# Fitting a minibinder to a HigA antitoxin

A tyrosine sits beside an aspartate on one helix of the target, a HigA family addiction module antitoxin from Desulfovibrionales. The site around it mixes hydrophobic side chains with charged residues and polar loops.

Target sequence: MATTRKPTHPGCIIRHDYIEPLGLTVTGLAEHLGISRKHLSQVLHERSKVTSGLALRLARAFNTTPELWLNLQRKVDLWEAERDTPDLDKVSPLPGVAEDGTEAR

Starting 90-residue minibinder: MSAAEADEALLDRLIREFMEAQRSSGGSPNEVAREFTVAALRAHGVDPEKVHFHSVLDMFEAFGPDPEEPHTRPQARQVLRVVLFIIRAR

Backbone model:
């Protein structure tokens, strides 16, 4: 079991760091972003990922880069995957791509 | 000066101070960002023990997996705007 803290999901950041302080509604933000309220709600409740298309829309709306949103999503995805992926420790670097301090030649 | 102008002025000052702290520090960029965030909150009357600012730290970390790469001014602006919100809301 990992002991590191789960990273904050981008849906949580949108909800608490943008929607609430800017006084937005979910419906109003969805209209501004050009997505359905259902789609936005699923992202805010962490049931859907921030895709590249949504990251572009969020970047325009919130004056950020799209990479911010994609990287936040990636942090969560990797955190979850490290805990849910069997036999990952059995995969080692291939010969020819190993570097100093790795178990390759 | 309007409230919006005061907020932009504070944001600009936070960015300048962060970039200086990062430039002058020997610590990792993400640890510098953590220490700066705590100090900025305290300097503006927010007790860091009374707020949850993990989103700020996660946003800084989202810009680079390399702990040795310093944050750029545009990256810092994006995150420090959230710090400004925390200051103004509390």
């Amino acid at each position: 079991m990992a002991t590191t803290r789960k990273p904050t999901h981008p849906g949580c950041i949108i909800r608490h760091d943008y929607i609430e302080p800017l006084g937005l509604t979910v419906t109003g933000l969805a209209e501004h972003l050009g997505i359905s309220r259902k789609h936005l709600s699923q992202v805010l409740h962490e049931r859907s990922k921030v895709t590249s298309g949504l990251a572009l829309r969020l970047a325009r709306a919130f004056n950020t880069t799209p990479e911010l949103w994609l990287n936040l999503q990636r942090k969560v995805d990797l955190w979850e995957a490290e805990r849910d992926t069997p036999d990952l420790d059995k995969v080692s670097p291939l010969p020819g791509v190993a570097e100093d301090g790795t178990e390759a030649r | 000066m309007s409230a919006a102008e005061a907020d932009e002025a504070l944001l600009d000052r936070l960015i300048r101070e962060f970039m200086e702290a990062q430039r002058s520090s020997g610590g990792s960029p993400n640890e510098v960002a953590r220490e700066f965030t705590v100090a900025a909150l305290r300097a503006h009357g927010v007790d860091p023990e009374k707020v949850h600012f993990h989103s700020v730290l996660d946003m800084f970390e989202a810009f680079g997996p390399d702990p040795e790469e310093p944050h750029t001014r545009p990256q810092a602006r994006q995150v420090l705007r959230v710090v400004l919100f925390i200051i103004r809301a509390r």

None of these binders was made or assayed, so all structures and binding effects are predictions.

The binder began with helix 3 against the target's R5, T8, I13, L68, L72 and K75, and helix 4 against its D17, Y18, P21, T64 and T65. Every substitution was in the binder, and each design was built from and compared with the best design so far.

## H54→N

H54→N, in helix 3, gave a better predicted binder and was kept. Histidine had only rested against the target's R5, whereas asparagine also hydrogen-bonded to it, an amide oxygen being a natural acceptor for arginine. The binder's S55 also settled against the target's T8.

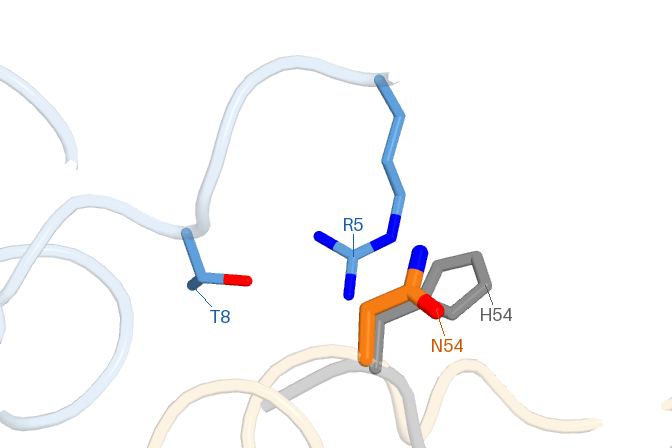
H54→N near the target's R5 and T8, with the old side chain gray, the new one orange and target residues blue. The close-ups each come from a single predicted structure, whose polar contacts are dashed; only those that persist from model to model count as bonds in the text.

## D58→Y

With D58→Y, computed binding fell sharply, and the aspartate stayed. It had formed salt bridges with the target's R5 and K75 and hydrogen-bonded to the side chain and backbone of T8. The tyrosine design could not be placed reliably, plausibly because a bulky, neutral ring suits this basic spot poorly.

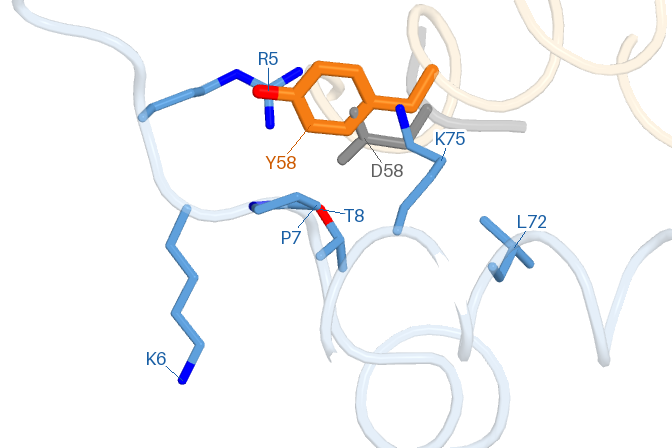
D58→Y laid onto the earlier design's pose, among the target's R5, P7, T8 and K75.

## V56→I

V56→I came out ahead in the prediction and was carried forward. Valine had no steady target contact, and isoleucine only grazed the target's D17, so the benefit was probably indirect. The binder's H52 and R81 gained hydrogen bonds to the target's H16 and N63 backbone, respectively, while N54 lost its bond to R5.

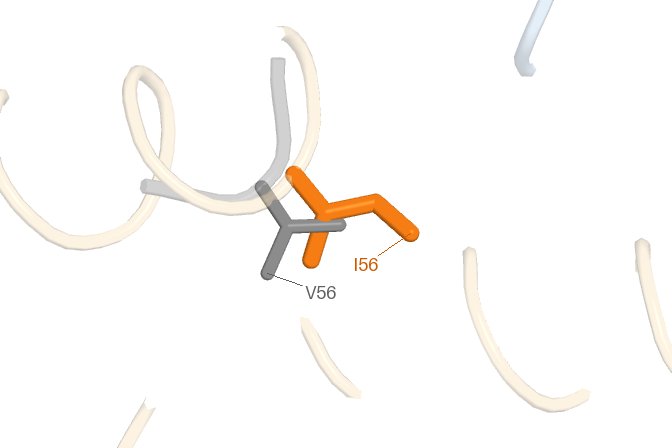
V56→I, with no target residue close enough to draw.

## A89→Y

A89→Y, in helix 4, was predicted to bind more weakly and was dropped. Both side chains lay against the target's P21, so the ring found no new partner. Elsewhere, the binder's D58 gained contact with the target's P7, but its M59 left Y18.

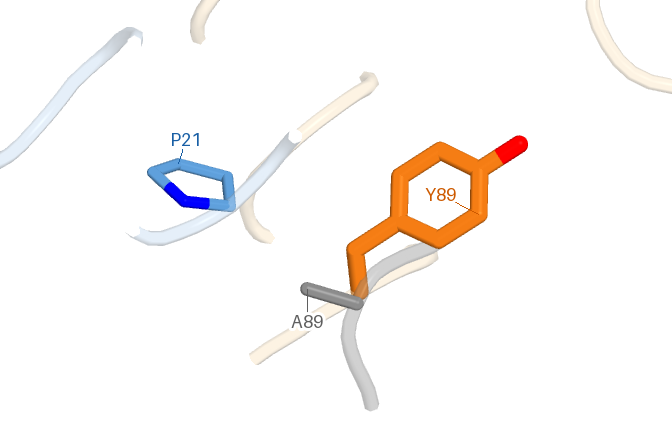
A89→Y beside the target's P21.

## F63→A

Computed binding rose greatly with F63→A, which became the best design so far. The phenylalanine had pressed against the target's L68, which alanine scarcely reached. The binder's A62 now nestled against the target's N71, though M59 left L68 and H52 lost its hydrogen bond to H16. The ring may have crowded helix 3: a hydrophobic contact need not be a favorable one.

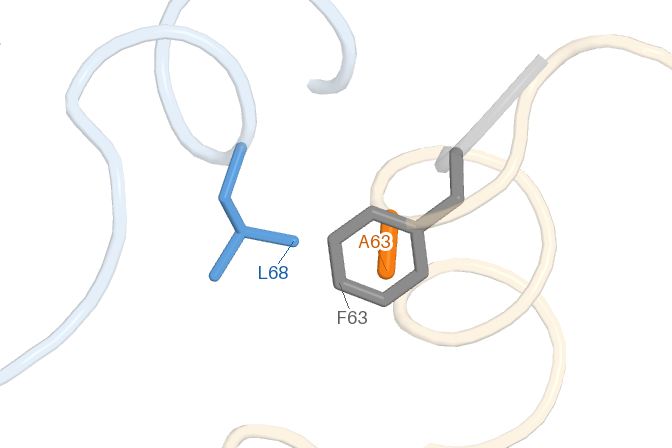
F63→A beside the target's L68.

## I86→R

I86→R made a much poorer predicted binder and was discarded. Isoleucine had only brushed the target's D17, while arginine formed a salt bridge with it and a hydrogen bond to the H16 backbone. These contacts do not explain the loss; perhaps isoleucine supported the binder's own fold.

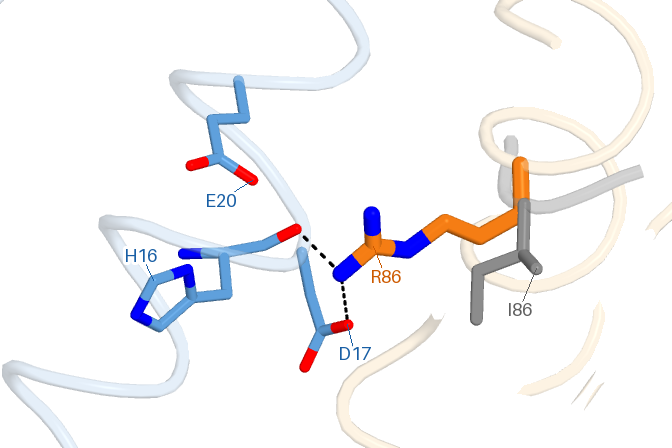
I86→R near the target's H16, D17 and E20.

## H52→N and S55→G

Together, H52→N and S55→G scored above the best design so far, and both were kept. In the binder's loop, asparagine preserved histidine's contact with the target's H16 and added contact and a hydrogen bond with D17. Glycine gave up serine's bond to D17 and its close fit against T8. The bond to D17 thus changed hands, but neither substitution can be credited alone.

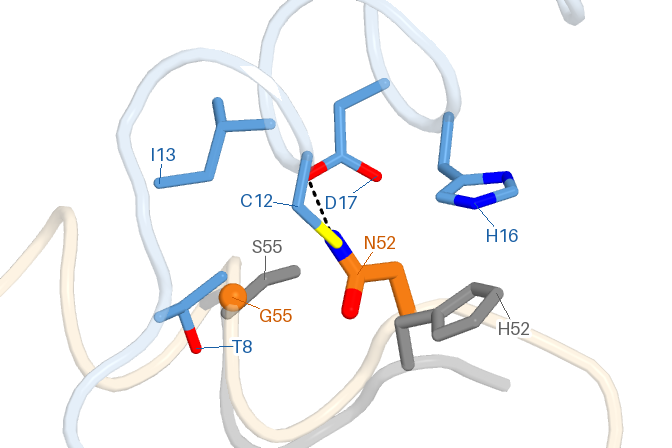
H52→N and S55→G near the target's T8, I13, H16 and D17.

## V82→P

V82→P left computed binding about level, and valine was retained. Proline covered the target's D17 and Y18 as valine had, and the binder's I86 gained contact with the target's P21. Although proline often disrupts helices, its compact ring seemed an adequate stand-in here.

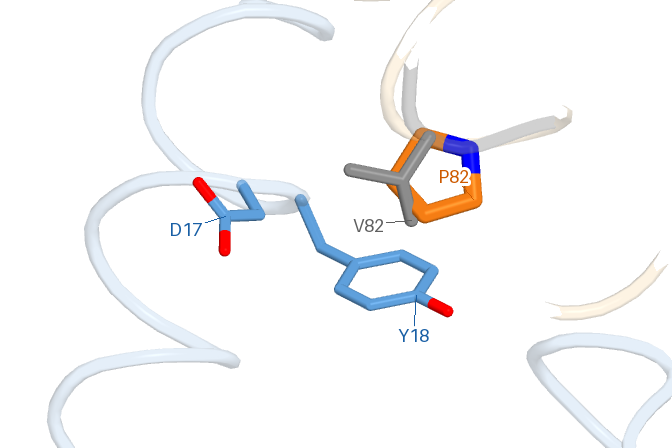
V82→P against the target's D17 and Y18.

## N54→S and V82→I

The pairing of N54→S and V82→I fell far behind in the prediction and was set aside. Serine largely lost asparagine's contact with the target's R5, while isoleucine kept valine's partners, D17 and Y18. The binder's N52 also loosened from D17, and M59 from Y18. Lost reach at 54 or extra bulk at 82 could be responsible.

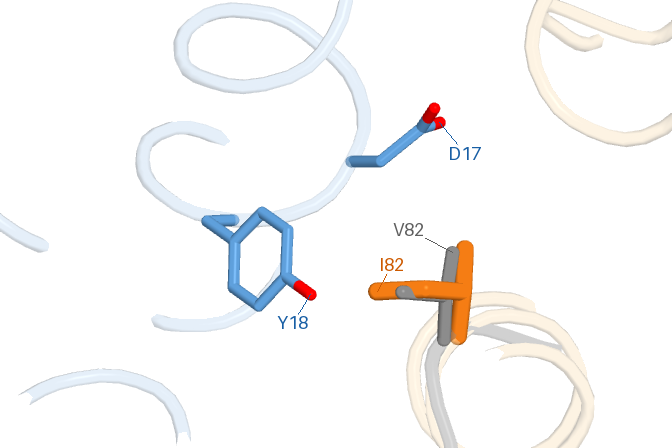
V82→I against the target's D17 and Y18.

## L57→F and M59→H

L57→F with M59→H was predicted to bind far more weakly, so neither was kept. Position 57 only skimmed the target's R5 either way. Methionine had lain against the target's I13 and Y18; histidine kept Y18 but traded I13 for L68, and the binder's N52 lost hold of D17. A polar ring may fit this hydrophobic patch badly, though the two effects were not separated.

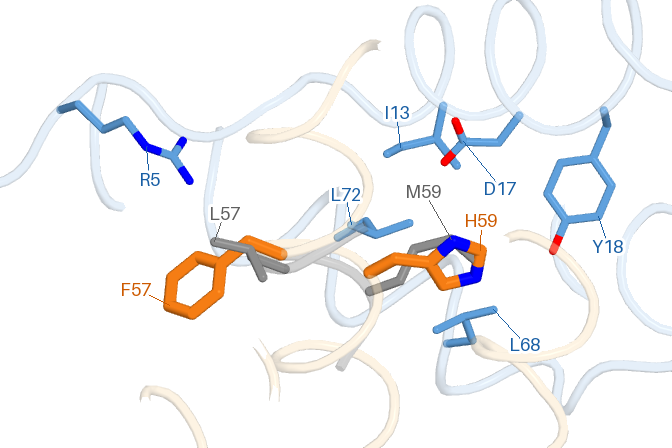
L57→F and M59→H near the target's R5, I13, Y18 and L68.

## R88→A

Computed binding went down with R88→A, and arginine stayed. Neither residue touched the target consistently, so the contacts offer no explanation. An effect on helix 4 or on overall charge is possible.

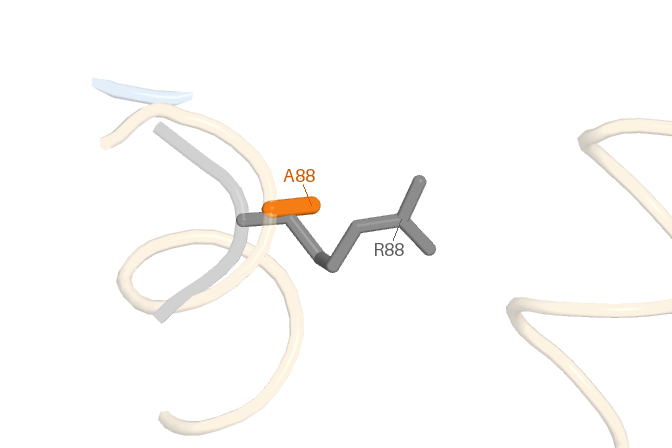
R88→A, with no target residue near enough to show.

## E61→A and A62→G

E61→A plus A62→G scored far below the best design so far and went no further. Alanine at 61 still touched the target's K75 but could not form glutamate's salt bridge. Glycine at 62 made backbone hydrogen bonds to the target's N71 and R74, yet lost the methyl group that had fitted against N71 and L72. The binder's N52 and M59 also left D17 and Y18. Lost charge, lost packing or a more flexible helix could each have contributed.

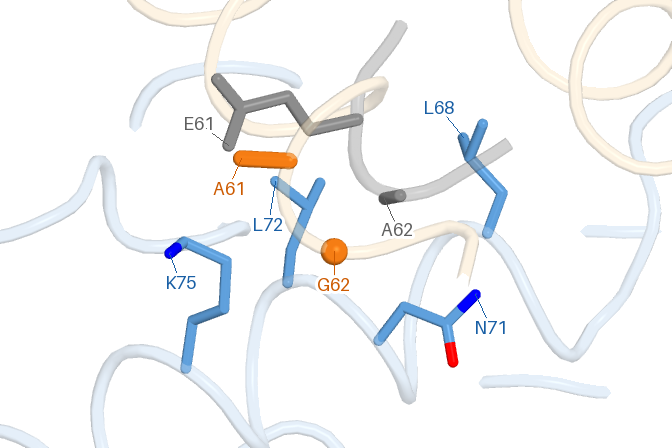
E61→A and A62→G near the target's N71, L72 and K75.

## N52→P and R88→A

Combining N52→P with R88→A gave a poorer predicted binder, which was not kept. Proline still met the target's H16 but, lacking a hydrogen-bond donor, could not replace asparagine's bond to D17. Position 88 again had no steady contact. Since R88→A had lowered computed binding by itself, proline's share is uncertain.

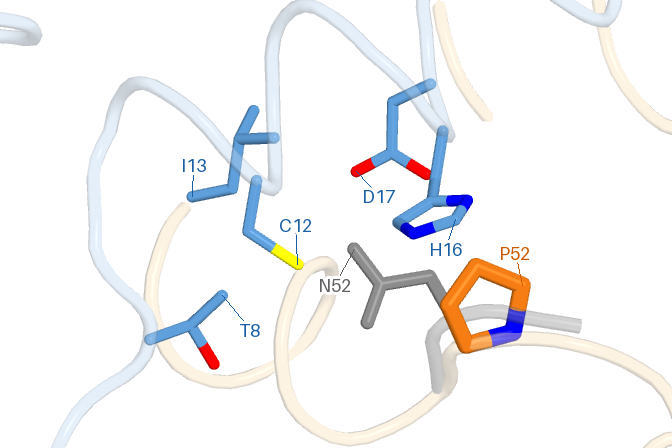
N52→P near the target's H16 and D17.

## D58→H

D58→H came out behind in the prediction, leaving aspartate in place. Histidine preserved the hydrogen bonds to the target's T8 and touched P7, but the salt bridges to R5 and K75 vanished, as did the binder's N54 contact with R5. Keeping the T8 bonds may explain why it cost less than tyrosine, while both results suggest that the negative charge matters.

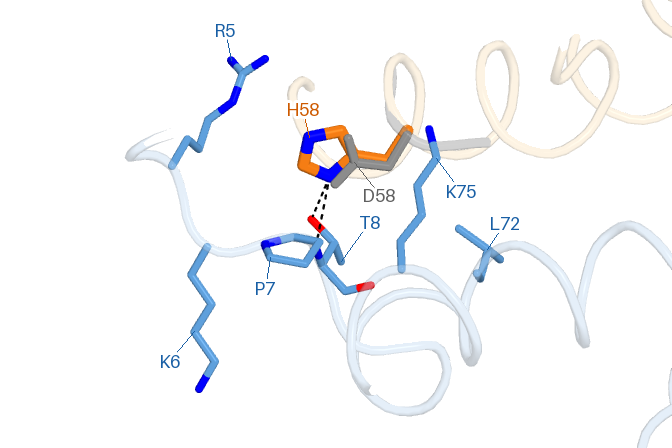
D58→H among the target's R5, P7, T8 and K75.

## R81→K

Predicted binding was essentially unchanged by R81→K, and arginine remained. It had rested on the target's N63 and hydrogen-bonded to its backbone, whereas the shorter lysine made only a glancing contact. That bond apparently contributed little.

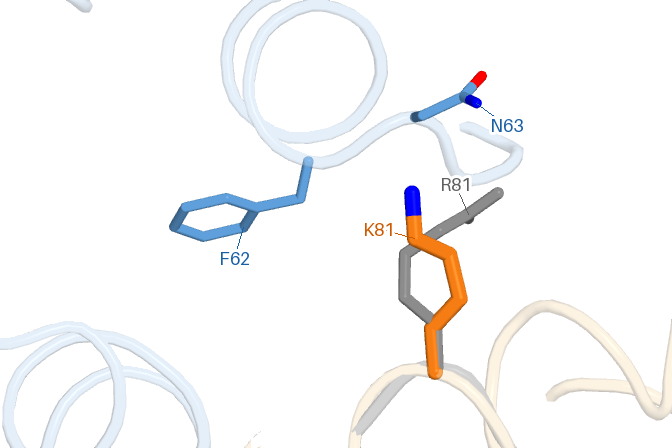
R81→K near the target's F62 and N63.

## F85→M

F85→M scored about the same as the best design so far and was not adopted. Phenylalanine had spanned the target's Y18, P21 and L22; methionine kept Y18 and L22. Hydrophobic cover seemed to matter more here than an aromatic ring.

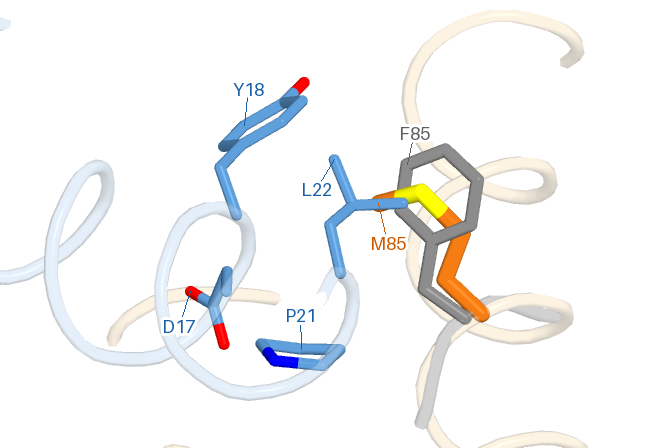
F85→M near the target's Y18, P21 and L22.

## A62→L

A62→L sent computed binding steeply down, so alanine stayed. Leucine touched the target's N71, L72 and K75, but the backbone hydrogen bond to N71 disappeared. The binder's M59 shifted from the target's Y18 toward L68 and L72, and R81 lost its bond to N63. The larger side chain probably displaced helix 3.

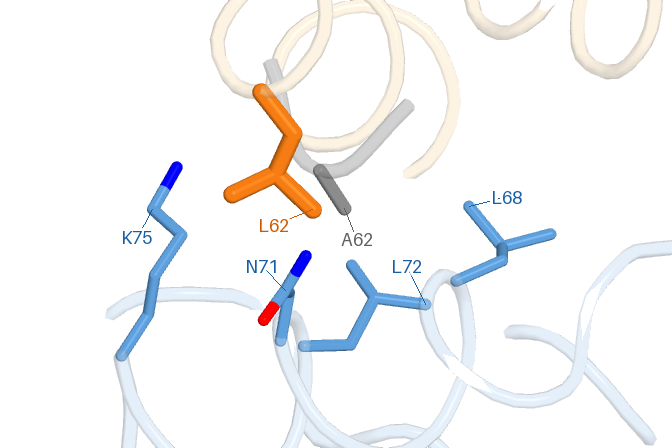
A62→L near the target's N71, L72 and K75.

## What the target wants from a binder

The best design overall carried H52→N, H54→N, S55→G, V56→I and F63→A. It was a far better predicted binder than the starting design, with a confidently modelled interface.

Final sequence: MSAAEADEALLDRLIREFMEAQRSSGGSPNEVAREFTVAALRAHGVDPEKVNFNGILDMFEAAGPDPEEPHTRPQARQVLRVVLFIIRAR

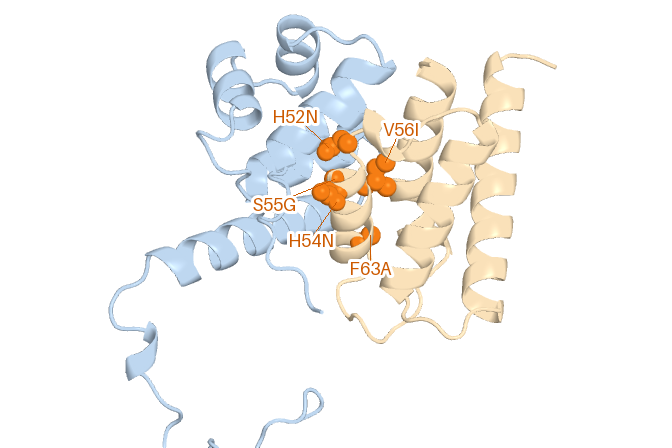
The final complex, with the target pale blue, the binder pale orange and side chains that differ from the start as orange spheres.

On the binder's helix 3, the predictions favor aspartate at 58, bridging the target's R5 and K75 while bonding to T8. They favor alanine at 62, against N71 and L72, and at 63, near L68. Asparagine suits 54, beside R5, and isoleucine suits 56. Evidence from paired substitutions more tentatively supports asparagine at 52 for D17, glycine at 55, methionine at 59 for I13 and Y18, and glutamate at 61 for K75.

On helix 4, the predictions accept a compact nonpolar residue at 82, against the target's D17 and Y18, and phenylalanine or methionine at 85, over Y18 and L22. Either arginine or lysine serves at 81. The binder's Q78 bonds to the target's T65 backbone but was never varied.

The predictions argue against replacing the acid at 58 with a ring, placing bulk at 62, 63 or 89, introducing arginine at 86, or trimming R88 to alanine. Overall, they favor a close fit by modestly sized side chains over simply adding contacts.